A largely helical surface that mixes charged side chains with aromatic and aliphatic ones poses a double problem: a binder has to cover the nonpolar parts without burying charges that have no partner. This site, on a DUF6966 domain-containing protein from Pandoraea, was such a surface, and the binder was a nanobody. Every structure and outcome described here was computed, and none was measured.

Target sequence: MGPKTQELVEVLTKLADLLKTNGGQHWRAWLLRAKARLENADYSGIEYLLQAYGGMGSFNDFVAAQSAIDGQPTGKPGYVELNDEIDGLRTKAWELATDVKRNHEVQRT

Starting nanobody: EVQLLESGGGEVQPGGSLRLSCAASGFTFDYHIMSWYRQAPGKQREWVSTILVLGTTYYAESVKGRFTISRDNAKNTLYLQMSSLRAEDTAVYYCAKLIFSPHKNYELGDVSYWGQGTLVTVKP

Folding the sequences together gives this model.
Amino acid sequence: MGPKTQELVEVLTKLADLLKTNGGQHWRAWLLRAKARLENADYSGIEYLLQAYGGMGSFNDFVAAQSAIDGQPTGKPGYVELNDEIDGLRTKAWELATDVKRNHEVQRT
Amino acid sequence: EVQLLESGGGEVQPGGSLRLSCAASGFTFDYHIMSWYRQAPGKQREWVSTILVLGTTYYAESVKGRFTISRDNAKNTLYLQMSSLRAEDTAVYYCAKLIFSPHKNYELGDVSYWGQGTLVTVKP
């Protein structure tokens, strides 16, 4: 597993943890399935992960809003800060996966 | 709280150079796409340049070849190196933190936070 794939696995781990208690169970399960494939050196994990980044209703549209933020007190990661962190990790995962995919396709020619 | 603080603006002769800086705090800088926008008096704010998390860069056609966006993740700082400046480059330049959207044109992405801006004036 290359350094970019290892970094991707770490990002997916953090992101899945954020989704555990914040109403993101569908997407958490998706990310963990992709992570498991990557940990087994299975390139299909890249393509599987990228399928979550579709149009309307995809992982891109997920917001940890009404069901995920119960009990967040003032001064701790609140709704805005939580969703900002999710967006950052989601972005990084996409860029890493896209880079791995690009390199894989170049090597096949 | 998110803060974006631009600096490096000023007056410059045509053909001159300036380097803008944007100091970022209150978020994990290296996880986010960053952009520069500008607004000339009486005009709408327009996209100038974007740098992705892994360092890929994009430029508006009007600045391509003259401006260079870069980032220093260790210093939480975004840069815009401007050269060959022209009168039409006169504007307030804004640092911007973007909301990621792989299906939108990056020049039209949703900005989550704006800096205060720094004025660049290119003398006629």

Numbering is sequential along each chain, with no antibody scheme applied. At the start, the nanobody's CDR1 lay across target G88, L89, T91 and K92, and CDR2 gathered around target E95. CDR3 reached target Y53, N60 and W94, and its K97 formed a salt bridge with target D84. Each variant was made from the baseline, meaning the best design up to that point, and compared with it. All replacements were in the nanobody.

The first variant combined I33R in CDR1 with I99R in CDR3, and it was a better predicted binder. I33 had rested against target T91; arginine kept that contact and added a salt bridge to target E95. Position 99 only grazed target D87 with either side chain, while binder V53 gained contact with target T91 and binder H103 lost a hydrogen bond to the backbone of target Y53. The salt bridge seemed the likeliest contributor, since arginine can pack with its stem and pair with its tip, though neither replacement was tested alone. Both entered the baseline.

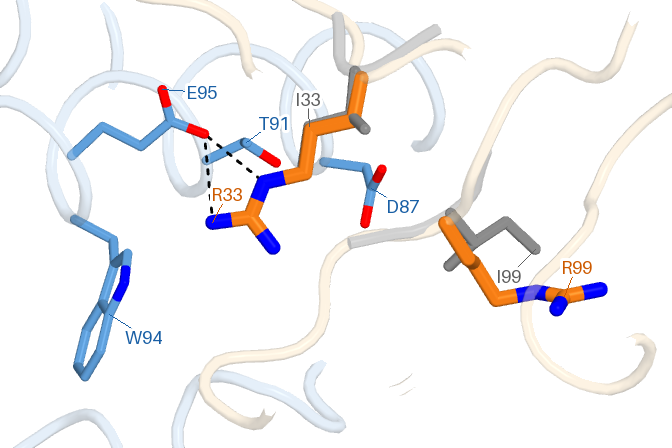
I33R and I99R near target D87, T91, W94 and E95, with old side chains in gray, new ones in orange and target residues in blue. Only one of the repeated predictions is pictured each time, with dashes for its possible hydrogen bonds; the text counts only contacts that most of the models share.

V53H in CDR2 with P102M in CDR3 gave a large predicted loss. Binder V53 had nestled among target T91, K92 and E95, its backbone hydrogen-bonded to E95, and P102 had leaned on target N60 and W94. The variant could not be placed reliably, so its contacts were unknown. A polar ring may have fitted poorly where a compact valine had been.

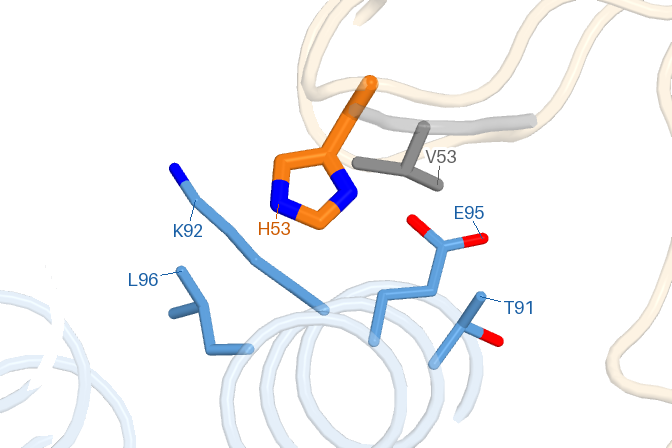
V53H beside target T91, K92, E95 and L96.

With H32N in CDR1 and P102Y, predicted binding was about unchanged, and the baseline stood. Position 32 was marginal before and after. Tyrosine at 102 kept target W94 and exchanged N60 for G54. Binder Y31 and Y113 gained hydrogen bonds to target K14 and D84, respectively, while the K97 salt bridge and V53's contact with target T91 disappeared. Position 102 could apparently accommodate a large residue, which shifted suspicion for the previous loss toward V53H.

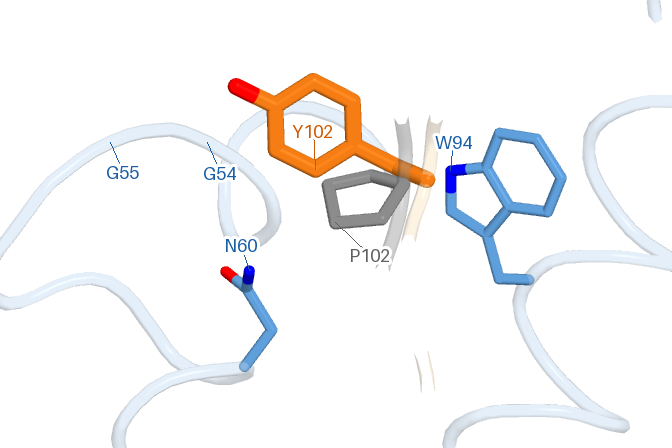
P102Y with target G54, G55, N60 and W94.

Next came D30S in CDR1 and D110P in CDR3, whose predicted effect was positive. Neither position made a steady target contact before or after, and the only addition was binder H32 settling against target G88, so the contacts explained little. Removing carboxylates may have eased the approach to an acidic helix, or proline may have stiffened the loop. The pair was carried forward.

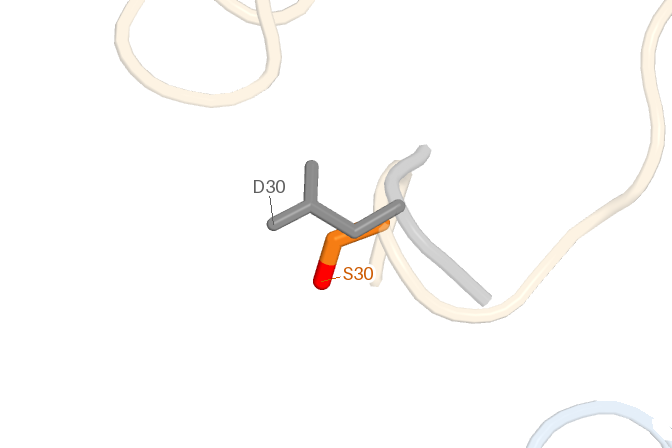
D30S, with no target residue near enough to be drawn.

Reverting position 33 with R33I, alongside K104E in CDR3, produced a much poorer predicted binder. R33 had supplied packing against target T91 and the salt bridge to E95, whereas K104 had no regular partner. No dependable binding geometry emerged. Isoleucine cannot form that bridge, although the charge reversal at 104 could also have contributed.

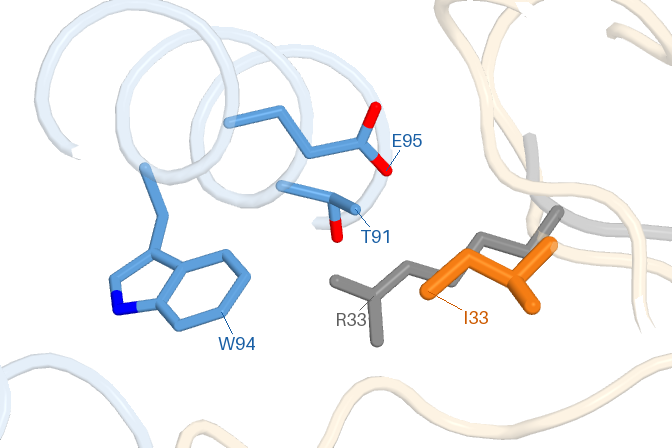
R33I next to target T91, W94 and E95.

The variant carrying R99I and G109E, both in CDR3, was predicted to bind worse. Position 99 still only brushed target D87, position 109 stayed out of contact, and binder R33 even gained packing against target E95. Direct contacts did not account for the loss. Both replacements made the nanobody more negative, plausibly a disadvantage near target D84, E85 and D87.

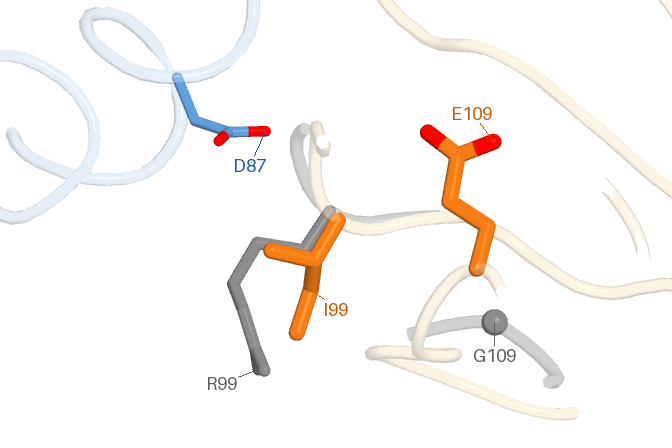
R99I and G109E, shown with target D87.

For L52K in CDR2 and F100I in CDR3, the predicted effect was strongly negative. L52 had lain against target E95. F100 had spread its contacts over target Y53, N60, T91 and W94, with a hydrogen bond from its backbone to D87. The new complex was too uncertain to inspect, but isoleucine probably could not reproduce the broad, flat face of the ring. Offering a lysine near target E95 did not rescue the pair.

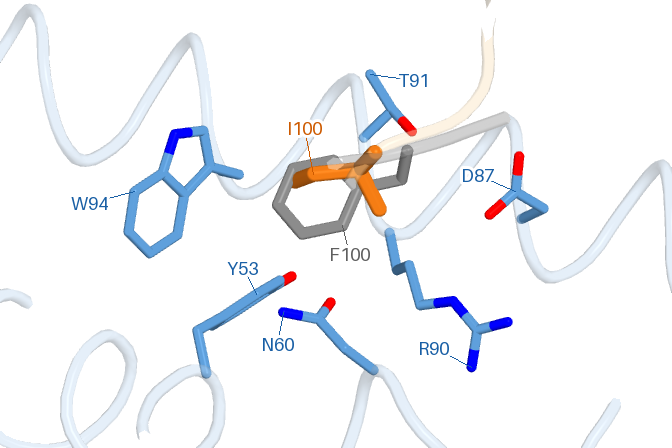
F100I among target Y53, N60, D87, R90, T91 and W94.

R33S together with L54N in CDR2 led to a large predicted loss. L54 had packed against target E95 and L96 while its backbone hydrogen-bonded to E95. The variant had no trustworthy pose, but serine lacks the reach and charge of R33, and asparagine is a polar substitute for leucine. Both may have loosened the hold around the same target glutamate.

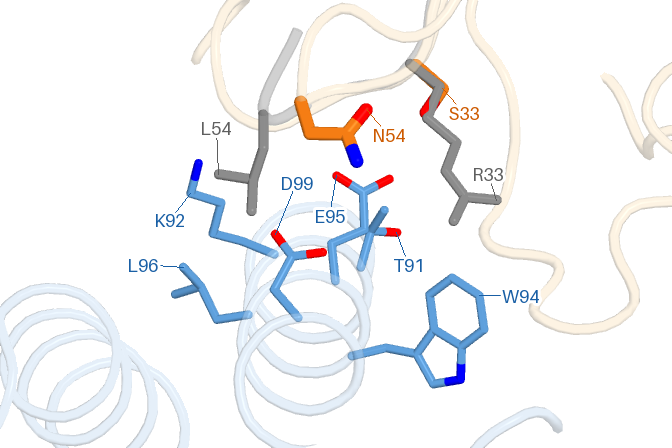
L54N and R33S with target T91, K92, W94, E95, L96 and D99.

Replacing both CDR2 leucines, through L52H and L54W, made a far poorer predicted binder. The leucines had covered target E95, with L54 extending to target L96, and where the new rings would lie could not be established. Rigid aromatic groups may have followed this helical surface less well than aliphatic chains did.

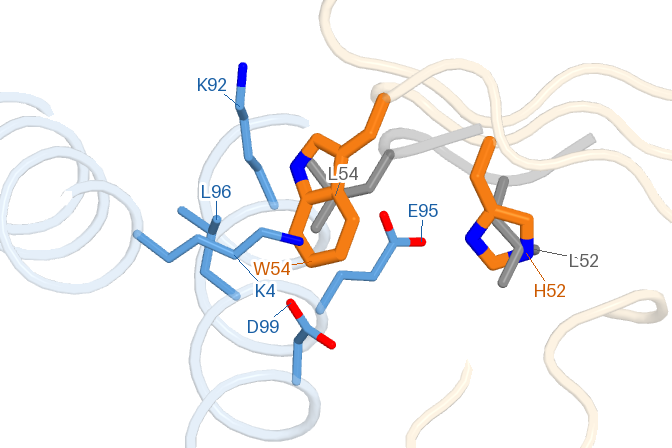
L54W and L52H near target K4, K92, E95, L96 and D99.

A variant with R99S and F100L was predicted to bind much worse. R99 had only skimmed target D87, while F100 had been closely engaged with target Y53, N60, T91 and W94. With no convincing placement to examine, I suspected the missing ring first, since leucine preserves hydrophobicity but not shape. The lost positive charge remained a possible second cause.

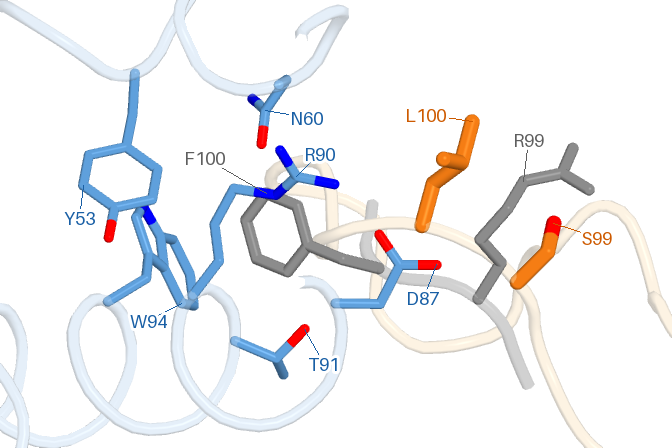
F100L and R99S with target Y53, N60, D87, R90, T91 and W94.

F100Y, paired with Y113V at the end of CDR3, brought a predicted loss. The new tyrosine hydrogen-bonded to target N60 and added packing against D87 and R90, but no longer packed against W94. Valine gave up the glancing contacts of Y113 with target V80 and D84, and binder H32 lost its packing on target G88. The added hydrogen bond apparently did not make up for what was surrendered.

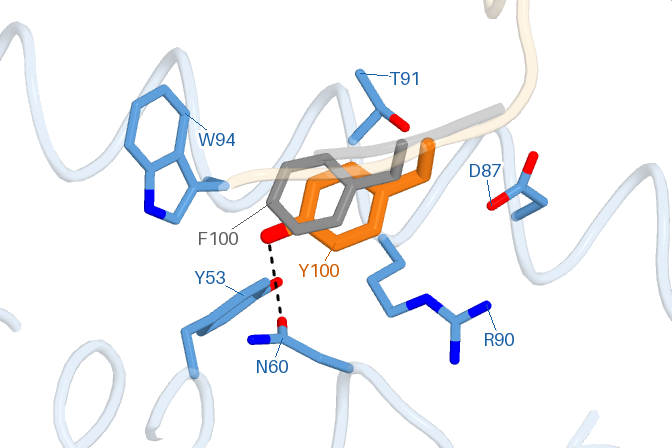
F100Y surrounded by target Y53, N60, D87, R90, T91 and W94.

The CDR3 replacements H103N and G109I yielded a predicted gain. Neither position held a steady target contact in the baseline or the variant. Elsewhere, however, binder R33 gained packing against target E95, and binder F100 against target R90. An indirect adjustment of the loop was a reasonable interpretation, without either replacement being singled out. This variant became the baseline.

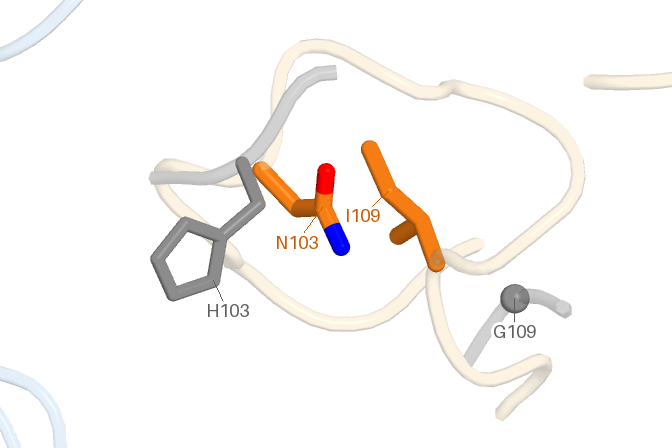
H103N and G109I, with no target residue within drawing distance.

When V53Q was combined with P102L, the predicted effect was sharply negative. Valine had fitted against target T91, K92 and E95, and proline against target W94; the variant's own arrangement was unresolved. As with histidine, a larger and more polar residue at binder position 53 may have been hard to accommodate, though once again the proline had been removed too.

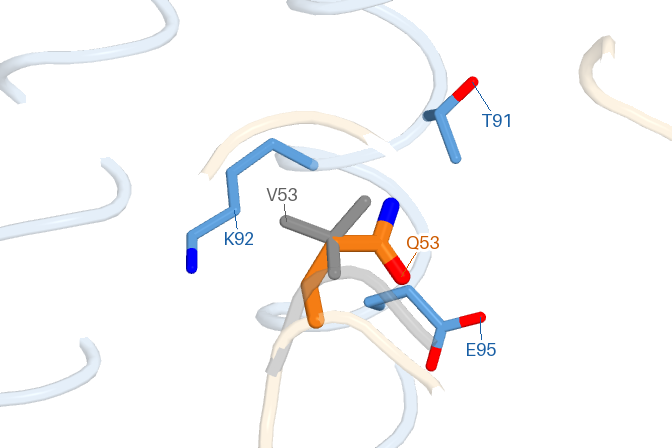
V53Q alongside target T91, K92 and E95.

H32Y with R33I was a much poorer predicted binder. H32 had hydrogen-bonded to the backbone of target D84 and touched G88, whereas tyrosine hydrogen-bonded to D84 and packed against D84 and D87. Isoleucine at 33 retained target T91 but lost both the packing and the salt bridge with E95. Binder T28 also lost a hydrogen bond to target E85. This strengthened the case for arginine at 33, although the tyrosine may itself have disturbed CDR1.

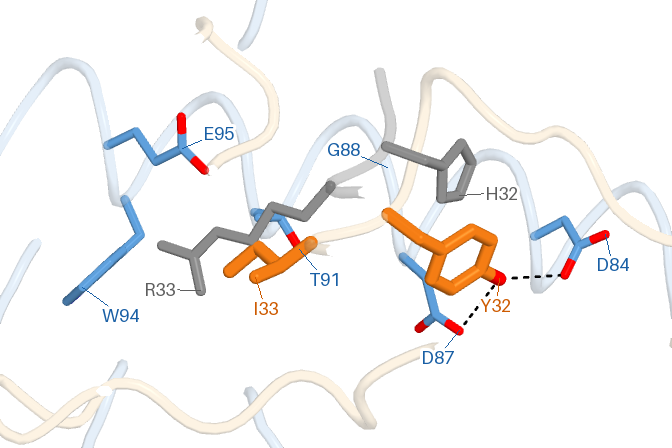
H32Y and R33I with target D84, D87, G88, T91, W94 and E95.

Pairing R99Q with F100L resulted in a large predicted loss. In the baseline, R99 was still peripheral to target D87, and the F100 ring now met target R90 as well as Y53, N60, T91 and W94. No reliable complex was obtained for the variant. Leucine had fared badly beside both serine and glutamine, which suggested a need for the ring, although both variants also lacked R99.

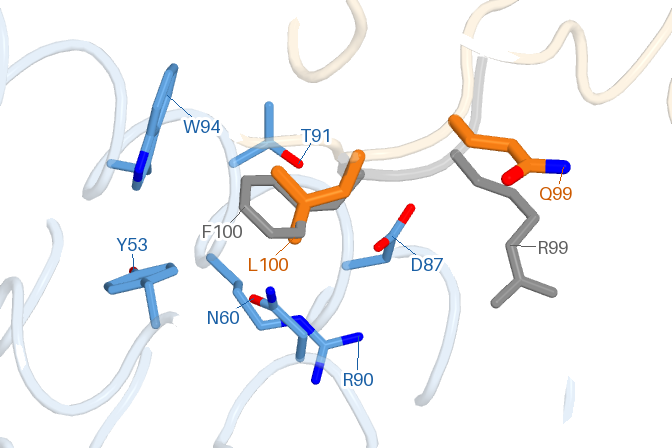
F100L and R99Q near target Y53, N60, D87, R90, T91 and W94.

With L54S and F100W, the nanobody was predicted to bind far worse. Serine preserved the backbone hydrogen bond to target E95 but shed leucine's packing against E95 and L96. Tryptophan kept all of phenylalanine's partners and added a hydrogen bond to target N60, yet binder P102 lost its packing against target W94. Binder T28 and Y31 lost their contacts with target E85, with Y31 gaining target K92. Either the missing leucine surface or displacement by the larger ring could have been responsible.

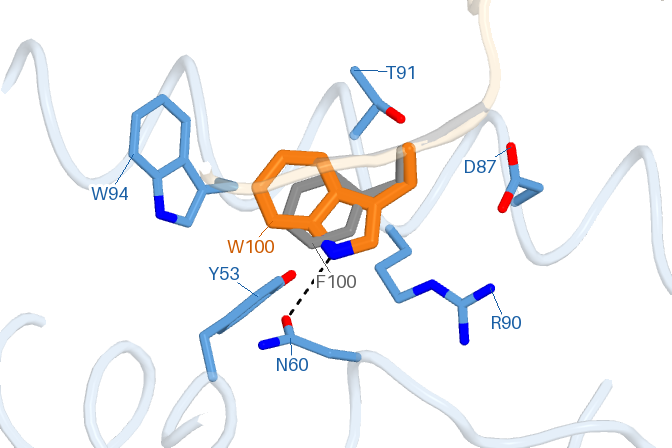
F100W amid target Y53, N60, D87, R90, T91 and W94.

The predicted effect of H32S plus F100Y was strongly negative. Serine abandoned the histidine's contacts with target D84 and G88. Tyrosine at 100 retained the phenylalanine contacts, this time including target W94, and hydrogen-bonded to N60. Target D84 gained a hydrogen bond from binder Y113 but lost its salt bridge with binder K97. The visible damage lay mostly around D84, although confining the tyrosine hydroxyl at the interface may have carried its own cost.

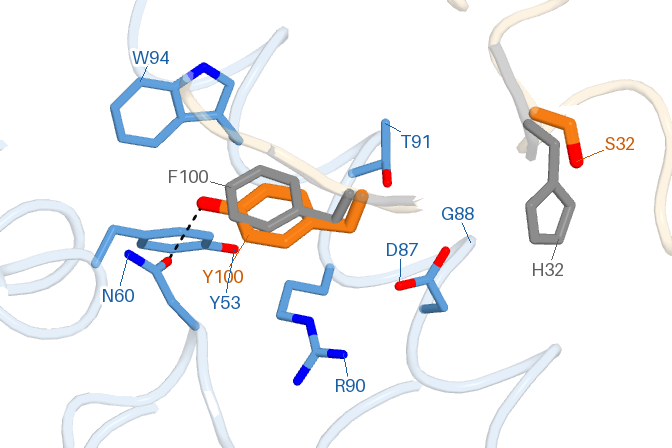
F100Y and H32S with target Y53, N60, D87, G88, R90, T91 and W94.

V53W and F100D together caused a large predicted loss. The former put the bulkiest side chain where valine had fitted against target T91, K92 and E95. The latter exchanged the phenyl ring for a short carboxylate close to target D87. Crowding, lost packing and charge repulsion were all plausible, but the variant had no credible pose in which to check them.

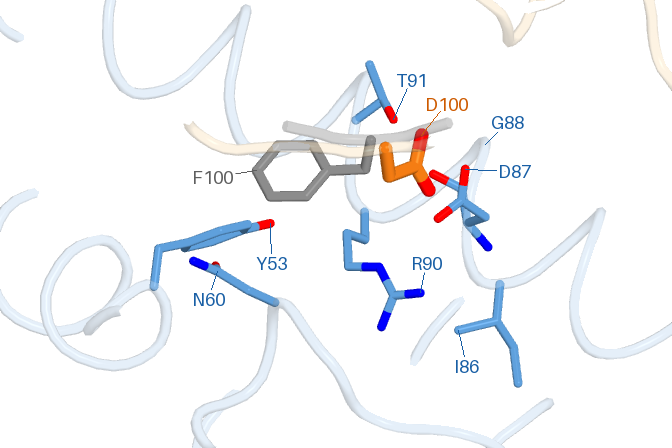
F100D, with the variant laid onto the earlier design's pose, near target Y53, N60, I86, D87, G88, R90 and T91.

The best design overall was the baseline established by H103N and G109I, which also carried I33R, I99R, D30S and D110P. It was a far better predicted binder than the starting nanobody, and its interface was modelled with moderate confidence.

Final nanobody: EVQLLESGGGEVQPGGSLRLSCAASGFTFSYHRMSWYRQAPGKQREWVSTILVLGTTYYAESVKGRFTISRDNAKNTLYLQMSSLRAEDTAVYYCAKLRFSPNKNYELIPVSYWGQGTLVTVKP

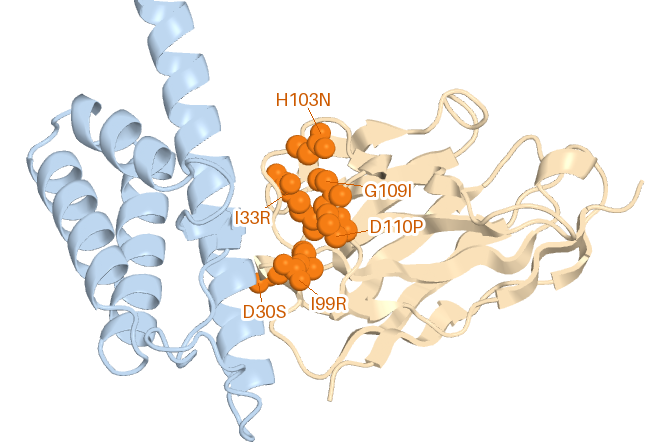
The whole final complex, with the target in pale blue, the binder in pale orange and the side chains that differ from the start as orange spheres.

For this target, the predictions favored a binder that surrounded E95 with both charge and aliphatic surface: arginine at 33 for the salt bridge, a compact valine at 53 and leucines at 52 and 54, with the CDR2 backbone supplying hydrogen bonds. They favored phenylalanine at binder 100 against target Y53, N60, R90, T91 and W94, supported by binder P102 on W94. Completing the interface, binder T28 hydrogen-bonded to target E85, binder Y31 to target K14, and binder H32 and K97 engaged target D84 through its backbone and its charge.

Replacements always came in pairs, so these preferences remained inferences. The predictions argued against removing R33, putting bulky or polar residues at binder 52 to 54, and adding negative charge to CDR3. Every variant that replaced F100 was a poorer predicted binder, even when another aromatic residue added a hydrogen bond. Apart from I33R, the replacements that accompanied predicted gains all lay at loop positions with little or no target contact, and they left the central packing residues in place.